Engineer: The chemical problem here is a mixed surface. The target, a CHAP domain-containing protein from an unclassified Nocardia, offers a greasy patch rich in tryptophan, with acids and bases around it. A binder must cover the grease without stranding those charges. These are the two chains.

Target: MEKRPYNISDAWCASFASWLWEKAGYKVNWTNKNYVPSIWSDAKRMGLAANAANAQPGDMIIFDWQGDGNPDHVGIVESVNGNSITTIEGNSSDAIRRNNYRVGTSSLVGVVKPPPAGTQAQNVAV
Starting binder, 65 residues: MTEEEKRKKEAGMEAAVGIAIDIYLNGNPKPLPKLLTIMADSGITKEEFEEFQKEVDKKIEELRS

The predicted pose of the binder on its target:
Amino acid sequence: MEKRPYNISDAWCASFASWLWEKAGYKVNWTNKNYVPSIWSDAKRMGLAANAANAQPGDMIIFDWQGDGNPDHVGIVESVNGNSITTIEGNSSDAIRRNNYRVGTSSLVGVVKPPPAGTQAQNVAV
Amino acid sequence: MTEEEKRKKEAGMEAAVGIAIDIYLNGNPKPLPKLLTIMADSGITKEEFEEFQKEVDKKIEELRS
């Protein structure tokens, strides 16, 4: 298992985002809710992945800070104003912090849209 | 951290727990951005977030029993 660049061996940014979605009632059957690459991979397979231009409050927002094609950070969208996205991120300087990004920022991979209320998003048939 | 900052953080944590419970009970995700705003404004650490999670889950379990 590769270590993240943030000097933390687990992805509590991922645990932060997925737990909050769970409490919000979003029903998603994640493969590994504590691992950003798994969250993004699941989101693409489930049809929940979208361009950051489609960001809305409550969406997960996915980053690749290392630029290696392997997403490495996740937060939740607090608000959007034009092309300016305000996020709340776990594991930002070892805290929950507000950050701002523009649509088109190279580290910004995309967003994950919550499934409609009362529906279950599934990654695979079982 | 000053005593005022500590008191403000504790109030923010308490408010965040209340909002999380309300979201859960109503099945309504709309207050989620407000919950996030409070947590960020309070400067919640990883350890404090873990305590927040435990408190929310405990209160939900109490409501289910």

Analyst: Everything said here about structure and binding comes from computed models; none of it has been measured. In the model of the start, the binder's second and third helices do most of the work. Binder F49 lies against target W12, F16, W19 and I96, while binder L32, L36 and M39 cover more of the grease. Around them, binder D41 pairs with target R98, K46 with D10, and D57 with K23. In the loop between those helices, the backbone of binder I44 hydrogen-bonds to the backbone of target I96.

Engineer: The first design carries I23->Y and V56->L. Binder I23, on helix 1, rests on target A24, and V56, on helix 3, rests on target W19. What happens?

Analyst: This design is predicted to bind worse than the start, which stays the working design. The model settles on no reliable placement for either new side chain, so the contacts give no reason, and the two mutations can't be separated.

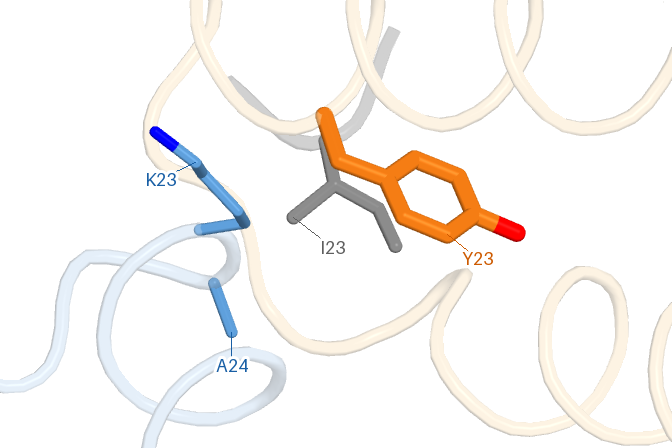
Close-up of I23->Y beside the target's K23 and A24, with the old side chain gray, the new one orange and the target's residues blue. Only one of the repeated predictions is pictured each time, with dashes for its possible hydrogen bonds; only those that persist from model to model count as bonds in the text.

Engineer: Next, L36->I with F52->Y. Binder L36 sits mid-helix 2 against target F16, I76 and I88; F52 on helix 3 lies on target W19. Does changing the shape of one and adding a hydroxyl to the other matter?

Analyst: Again the predicted binding is worse, and the start remains the working design. No trustworthy pose comes with it, so the contacts can't say which change is at fault.

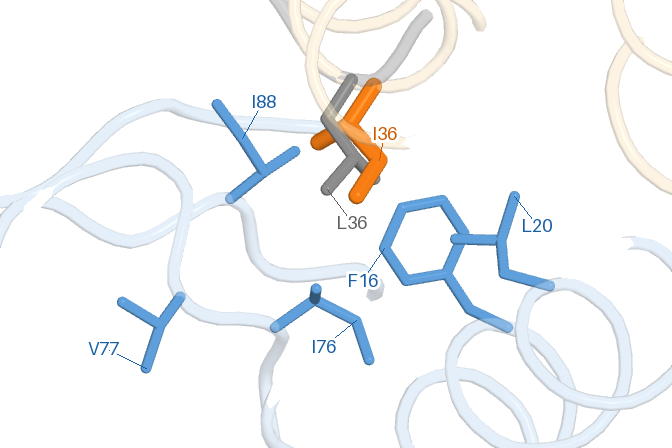
Close-up of L36->I, drawn with the target's F16, L20, I76, V77 and I88.

Engineer: Now T37->S and F52->L. Binder T37 hydrogen-bonds to target E78, and F52 still covers target W19. Both side chains get smaller.

Analyst: Together they are predicted to bind better, so S37 and L52 are carried forward. S37 hydrogen-bonds to target R98 as well as E78, and L52 stays on W19. Nearby, binder Y24 now meets target K23 and L35 meets L20, though L36 lets go of F16 and I60 of K23. Perhaps the slimmer side chains let the helices settle closer, but the pair isn't separated.

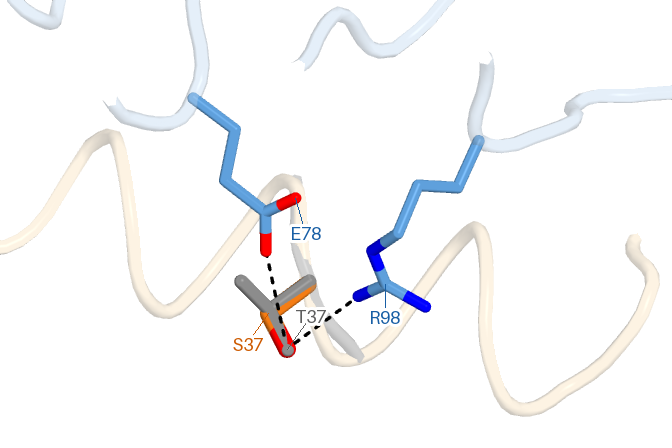
Close-up of T37->S with the target's E78 and R98.

Engineer: A single mutation follows: I60->E, near the end of helix 3. Binder I60 only grazes target K23. Would an acid do more beside that lysine?

Analyst: The prediction hardly moves: this design is expected to bind about as well as the working design, which is kept with I60. E60 does form a salt bridge with target K23. Elsewhere, though, binder S37 loses its hydrogen bond to target E78 and Y24 leaves K23, so the gain may simply be cancelled.

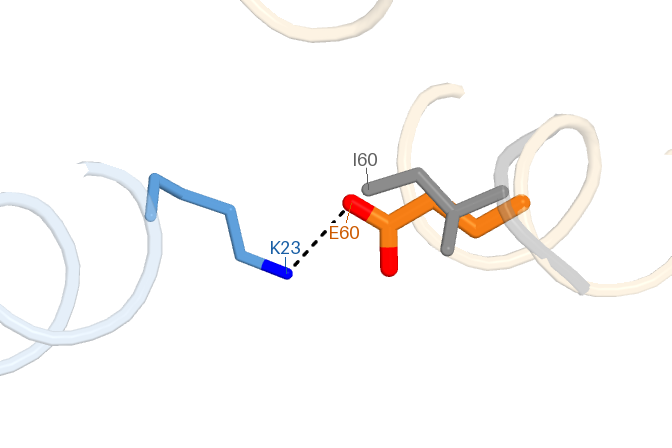
Close-up of I60->E with the target's K23.

Engineer: Four at once: P29->L, D41->E, F49->N and I60->V. Binder P29 touches target Y26, D41 pairs with R98, F49 covers W12, F16, W19 and I96, and I60 grazes K23.

Analyst: Predicted binding is worse, so none of the four is kept. L29 actually reaches more of the target: W21, A24, Y26 and P114. But N49 keeps only W12, E41 has little hold on R98, and V60 has no lasting contact. Swapping an aromatic ring for a small polar group on a greasy patch is a likely cost, though the four aren't tested apart.

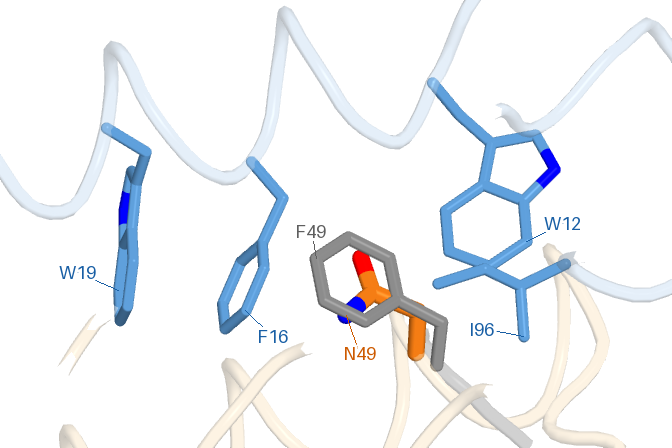
Close-up of F49->N with the target's W12, F16, W19 and I96.

Engineer: Another four: P29->Y, I44->F, Q53->Y and D57->E. Binder P29 touches target Y26. I44 packs against I96 besides its backbone bond there. Q53 lies on W19, and D57 holds K23 by a salt bridge and W19 by a hydrogen bond.

Analyst: This design is predicted to bind much worse, and the working design stands. Oddly, the listed contacts survive: Y29 even adds target A24, F44 and Y53 stay where their predecessors were, and E57 keeps both partners. The contacts therefore don't explain the drop.

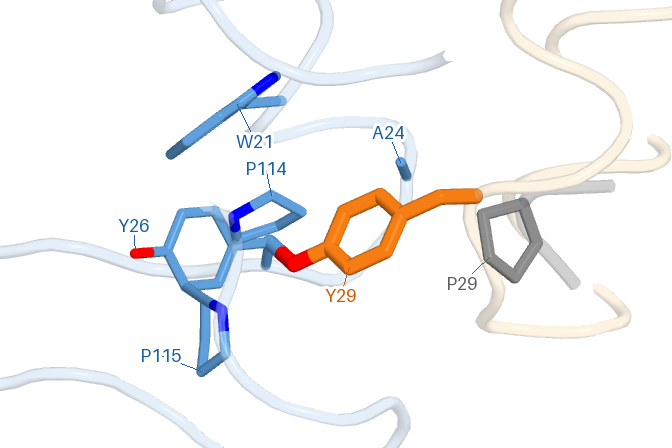
Close-up of P29->Y with the target's W21, A24, Y26, P114 and P115.

Engineer: Then I23->S and M39->A. Binder I23 rests on target A24, and M39 on helix 2 reaches F16, L20 and I96. Both lose greasy surface.

Analyst: A large predicted loss; both original residues stay. A39 hardly reaches I96 and has left F16 and L20, while S23 has slipped off A24 to skim K23. Lost hydrophobic cover is the plausible reason, with the blame shared between two positions.

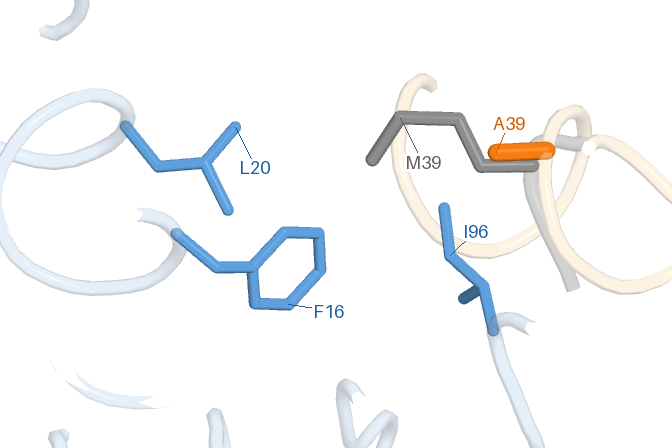
Close-up of M39->A with the target's F16, L20 and I96.

Engineer: Y24->W, L36->R, G43->A and Q53->L come together. In the working design, binder Y24 lies on target K23, L36 on I76 and I88, and Q53 on W19, while G43 in the loop just brushes I96.

Analyst: Much worse, according to the prediction, so nothing is carried forward. The model offers no dependable pose, which leaves the cause open among all four.

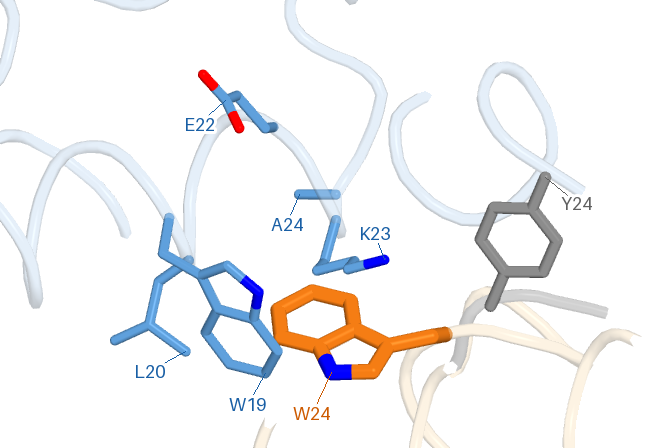
Close-up of Y24->W with the target's W19, L20, E22, K23 and A24.

Engineer: Next, A20->R on helix 1 with I60->M on helix 3. Binder A20 lightly touches target W19, and I60 grazes K23.

Analyst: The pair is predicted to bind far worse, and the working design is unchanged. R20 now lies against target K23, positive beside positive, and that repulsion may be part of the cost. M60 finds no stable partner, and binder Y24, L35 and M39 each give up a contact.

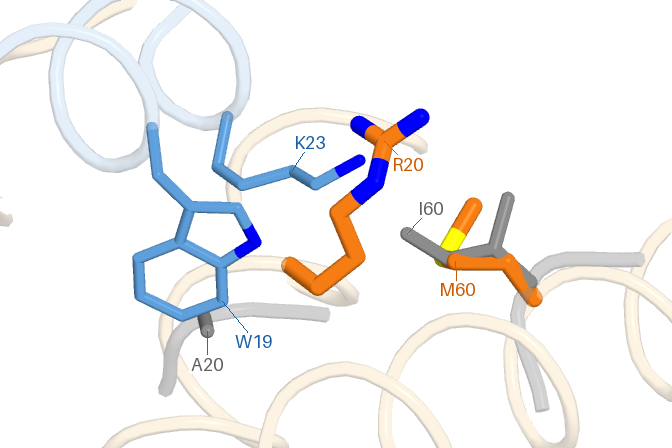
Close-up of A20->R and I60->M with the target's W19 and K23.

Engineer: L36->Y and F49->Y put two tyrosines into the greasy part of the interface. Binder L36 packs against target I76 and I88, and F49 against W12, F16, W19 and I96.

Analyst: Predicted binding falls a long way, so L36 and F49 remain. Y49 keeps every one of F49's neighbors, and Y36 adds L20. Contacts alone don't account for the loss; placing polar hydroxyls among greasy residues is one possible cost.

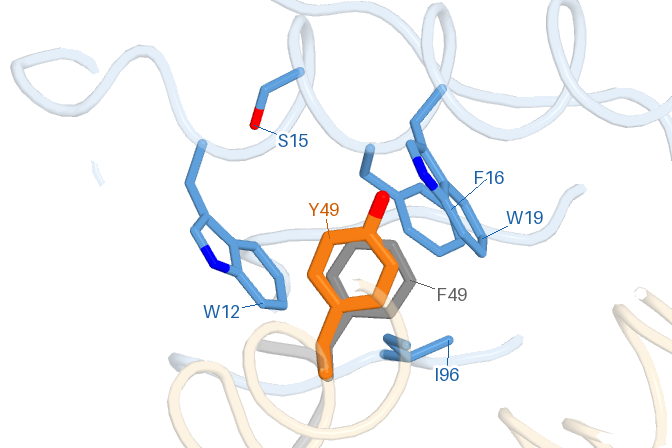
Close-up of F49->Y with the target's W12, S15, F16, W19 and I96.

Engineer: What about L36->R alone? The old leucine touches target I76 and I88.

Analyst: On its own, this mutation is predicted to bind worse, and L36 stays. R36 packs on L20 and I76 but loses I88. The neighbors shift too: binder P29 trades target Y26 for A24, and I23 drops A24. A charge set among aliphatic side chains is the likely problem.

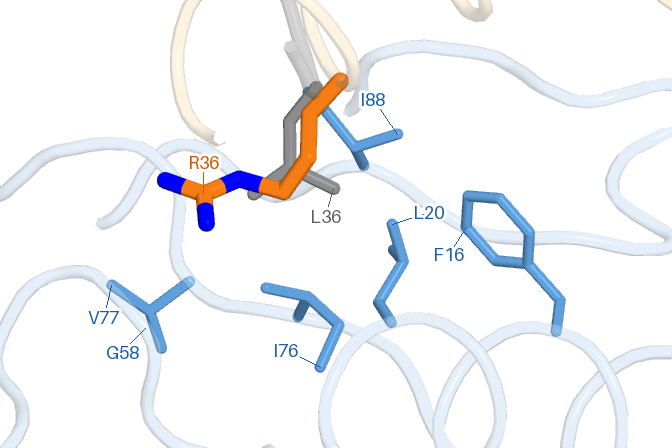
Close-up of L36->R with the target's F16, L20, G58, I76, V77 and I88.

Engineer: One position earlier, L35->F. Binder L35 packs on target L20, and an aromatic ring could cover more.

Analyst: It does cover more, reaching W19 as well as L20, yet the design is predicted to bind much worse. L35 stays. Binder S37 loses its hydrogen bond to target E78, and M39 loses F16 and L20. The larger ring probably pushes its neighbors out of place.

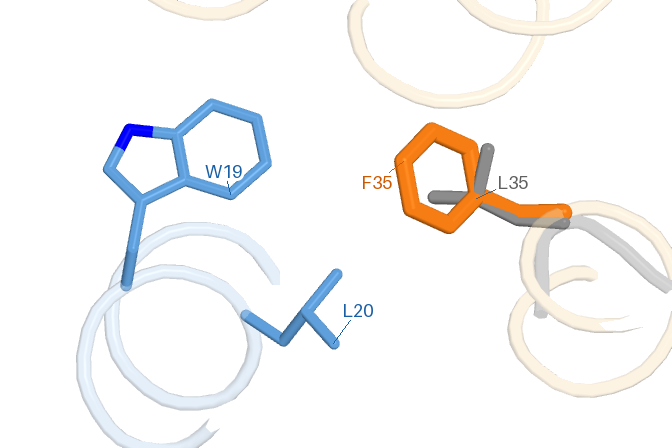
Close-up of L35->F with the target's W19 and L20.

Engineer: Back to 36, with L36->A. The leucine's partners are target I76 and I88, and alanine is far smaller.

Analyst: Smaller is predicted to bind better here, and A36 joins the working design. It touches only I88, so its own contacts shrink. Around it, however, binder P29 and L32 gain target A24, and P33 gains P57, while Y24 leaves K23 and S37 keeps E78 but not R98. Since this mutation stands alone, the predicted gain is its own, probably because less bulk lets the neighbors come closer.

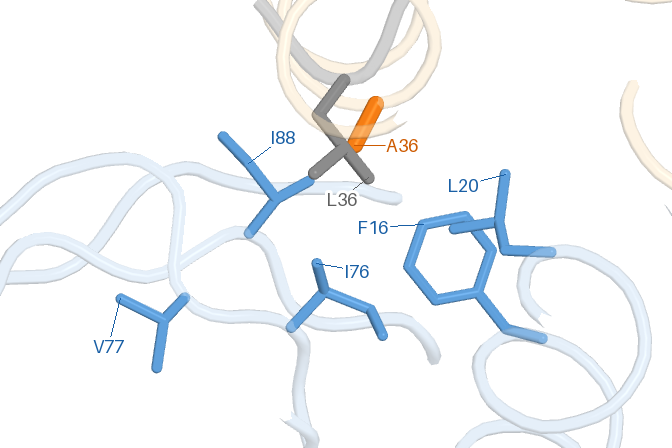
Close-up of L36->A with the target's F16, L20, I76, V77 and I88.

Engineer: A group of four: A15->R, I44->L, T45->R and Q53->K. Binder A15 touches nothing on the target. I44 packs on I96 and bonds to its backbone, T45 brushes W12, D94 and A95, and Q53 lies on W19.

Analyst: As a set they are predicted to bind better, and all four are carried forward. L44 keeps the backbone bond but not the side-chain packing, K53 stays on W19, and R15 still touches nothing. R45 makes light contact with S93, D94 and A95, so a positive charge near D94 may help. Which of the four matters is unresolved.

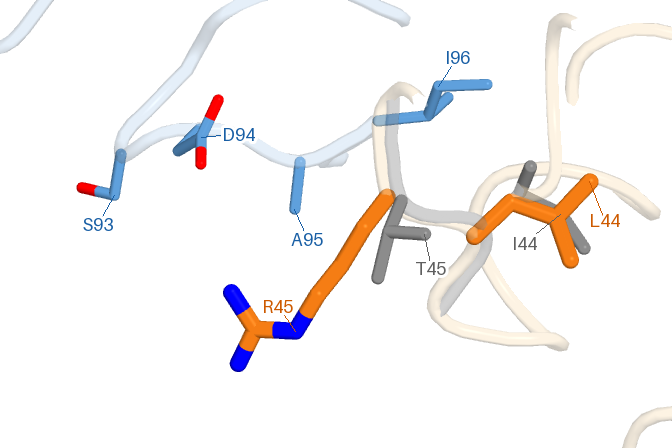
Close-up of T45->R and I44->L with the target's S93, D94, A95 and I96.

Engineer: K59->R swaps one positive side chain for another on helix 3. Binder K59 has no partner on the target.

Analyst: No real change is predicted, and K59 stays. R59 has no partner either, and the charge is the same, which fits the flat result.

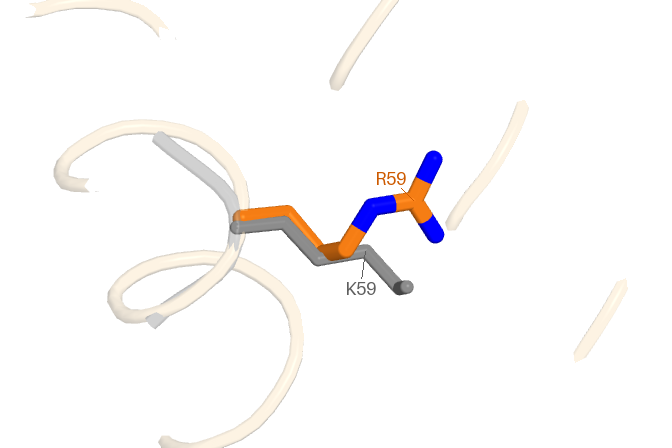
Close-up of K59->R, where no target residue is close enough to be drawn.

Engineer: And A36->I, S37->Q, L44->N and V56->W together? Binder A36 touches target I88, S37 hydrogen-bonds to E78, L44 holds the I96 backbone through its own, and V56 packs on W19.

Analyst: This one is predicted to bind far worse, so the working design is kept. With no pose worth trusting, the contacts can't divide the blame.

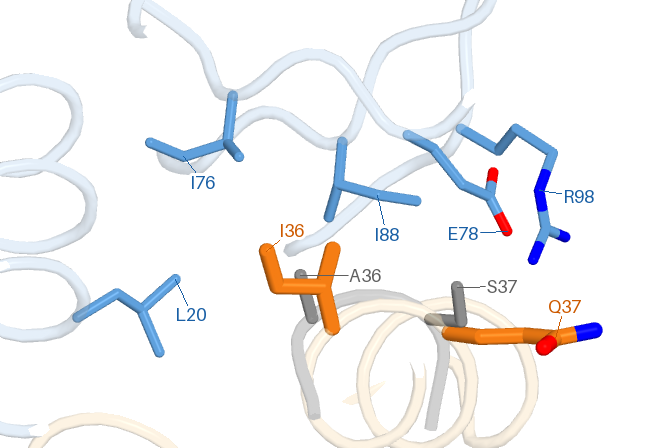
Close-up of A36->I and S37->Q with the target's L20, I76, E78, I88 and R98.

Engineer: Which design stands at the end?

Analyst: The one with A15->R, L36->A, T37->S, I44->L, T45->R, F52->L and Q53->K. It is predicted to bind far better than the start.

Final binder: MTEEEKRKKEAGMERAVGIAIDIYLNGNPKPLPKLASIMADSGLRKEEFEELKKEVDKKIEELRS

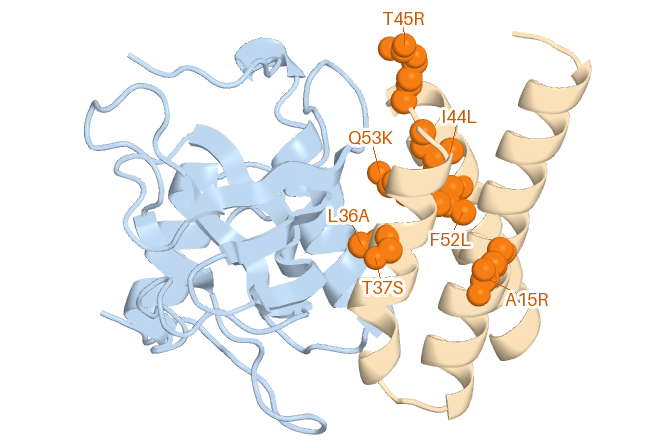
The whole final complex, target pale blue and binder pale orange, with the side chains that differ from the start as orange spheres.

Engineer: So what does this target want from a binder?

Analyst: The predictions favor a greasy core of well-chosen sizes. At 49, phenylalanine spans target W12, F16, W19 and I96; asparagine and tyrosine both appear only in losing groups. M39 reaches F16 and I96, and trimming it to alanine, alongside I23->S, goes with a large loss. L35 should stay leucine, since phenylalanine alone is predicted to do much harm.

Position 36 wants to be small. Alanine alone helps and arginine alone hurts, while isoleucine and tyrosine lose in company. Serine at 37 suits target E78, and leucine at 52 suits W19, though those two arrived together. V56 also serves W19; leucine and tryptophan there occur only in losing groups.

At the rim, charges should be matched: binder D41 with target R98, K46 with D10, D57 with K23. Avoid a positive charge at 20, near K23, though that warning comes from a paired test. An extra salt bridge isn't automatically a gain, as I60->E shows. In the loop, keep the backbone bond to I96; leucine at 44 is compatible with it. Lysine at 53 and arginine at 45 look favorable, but only as part of their group.

The broader lesson is that more contact at one residue can cost more among its neighbors.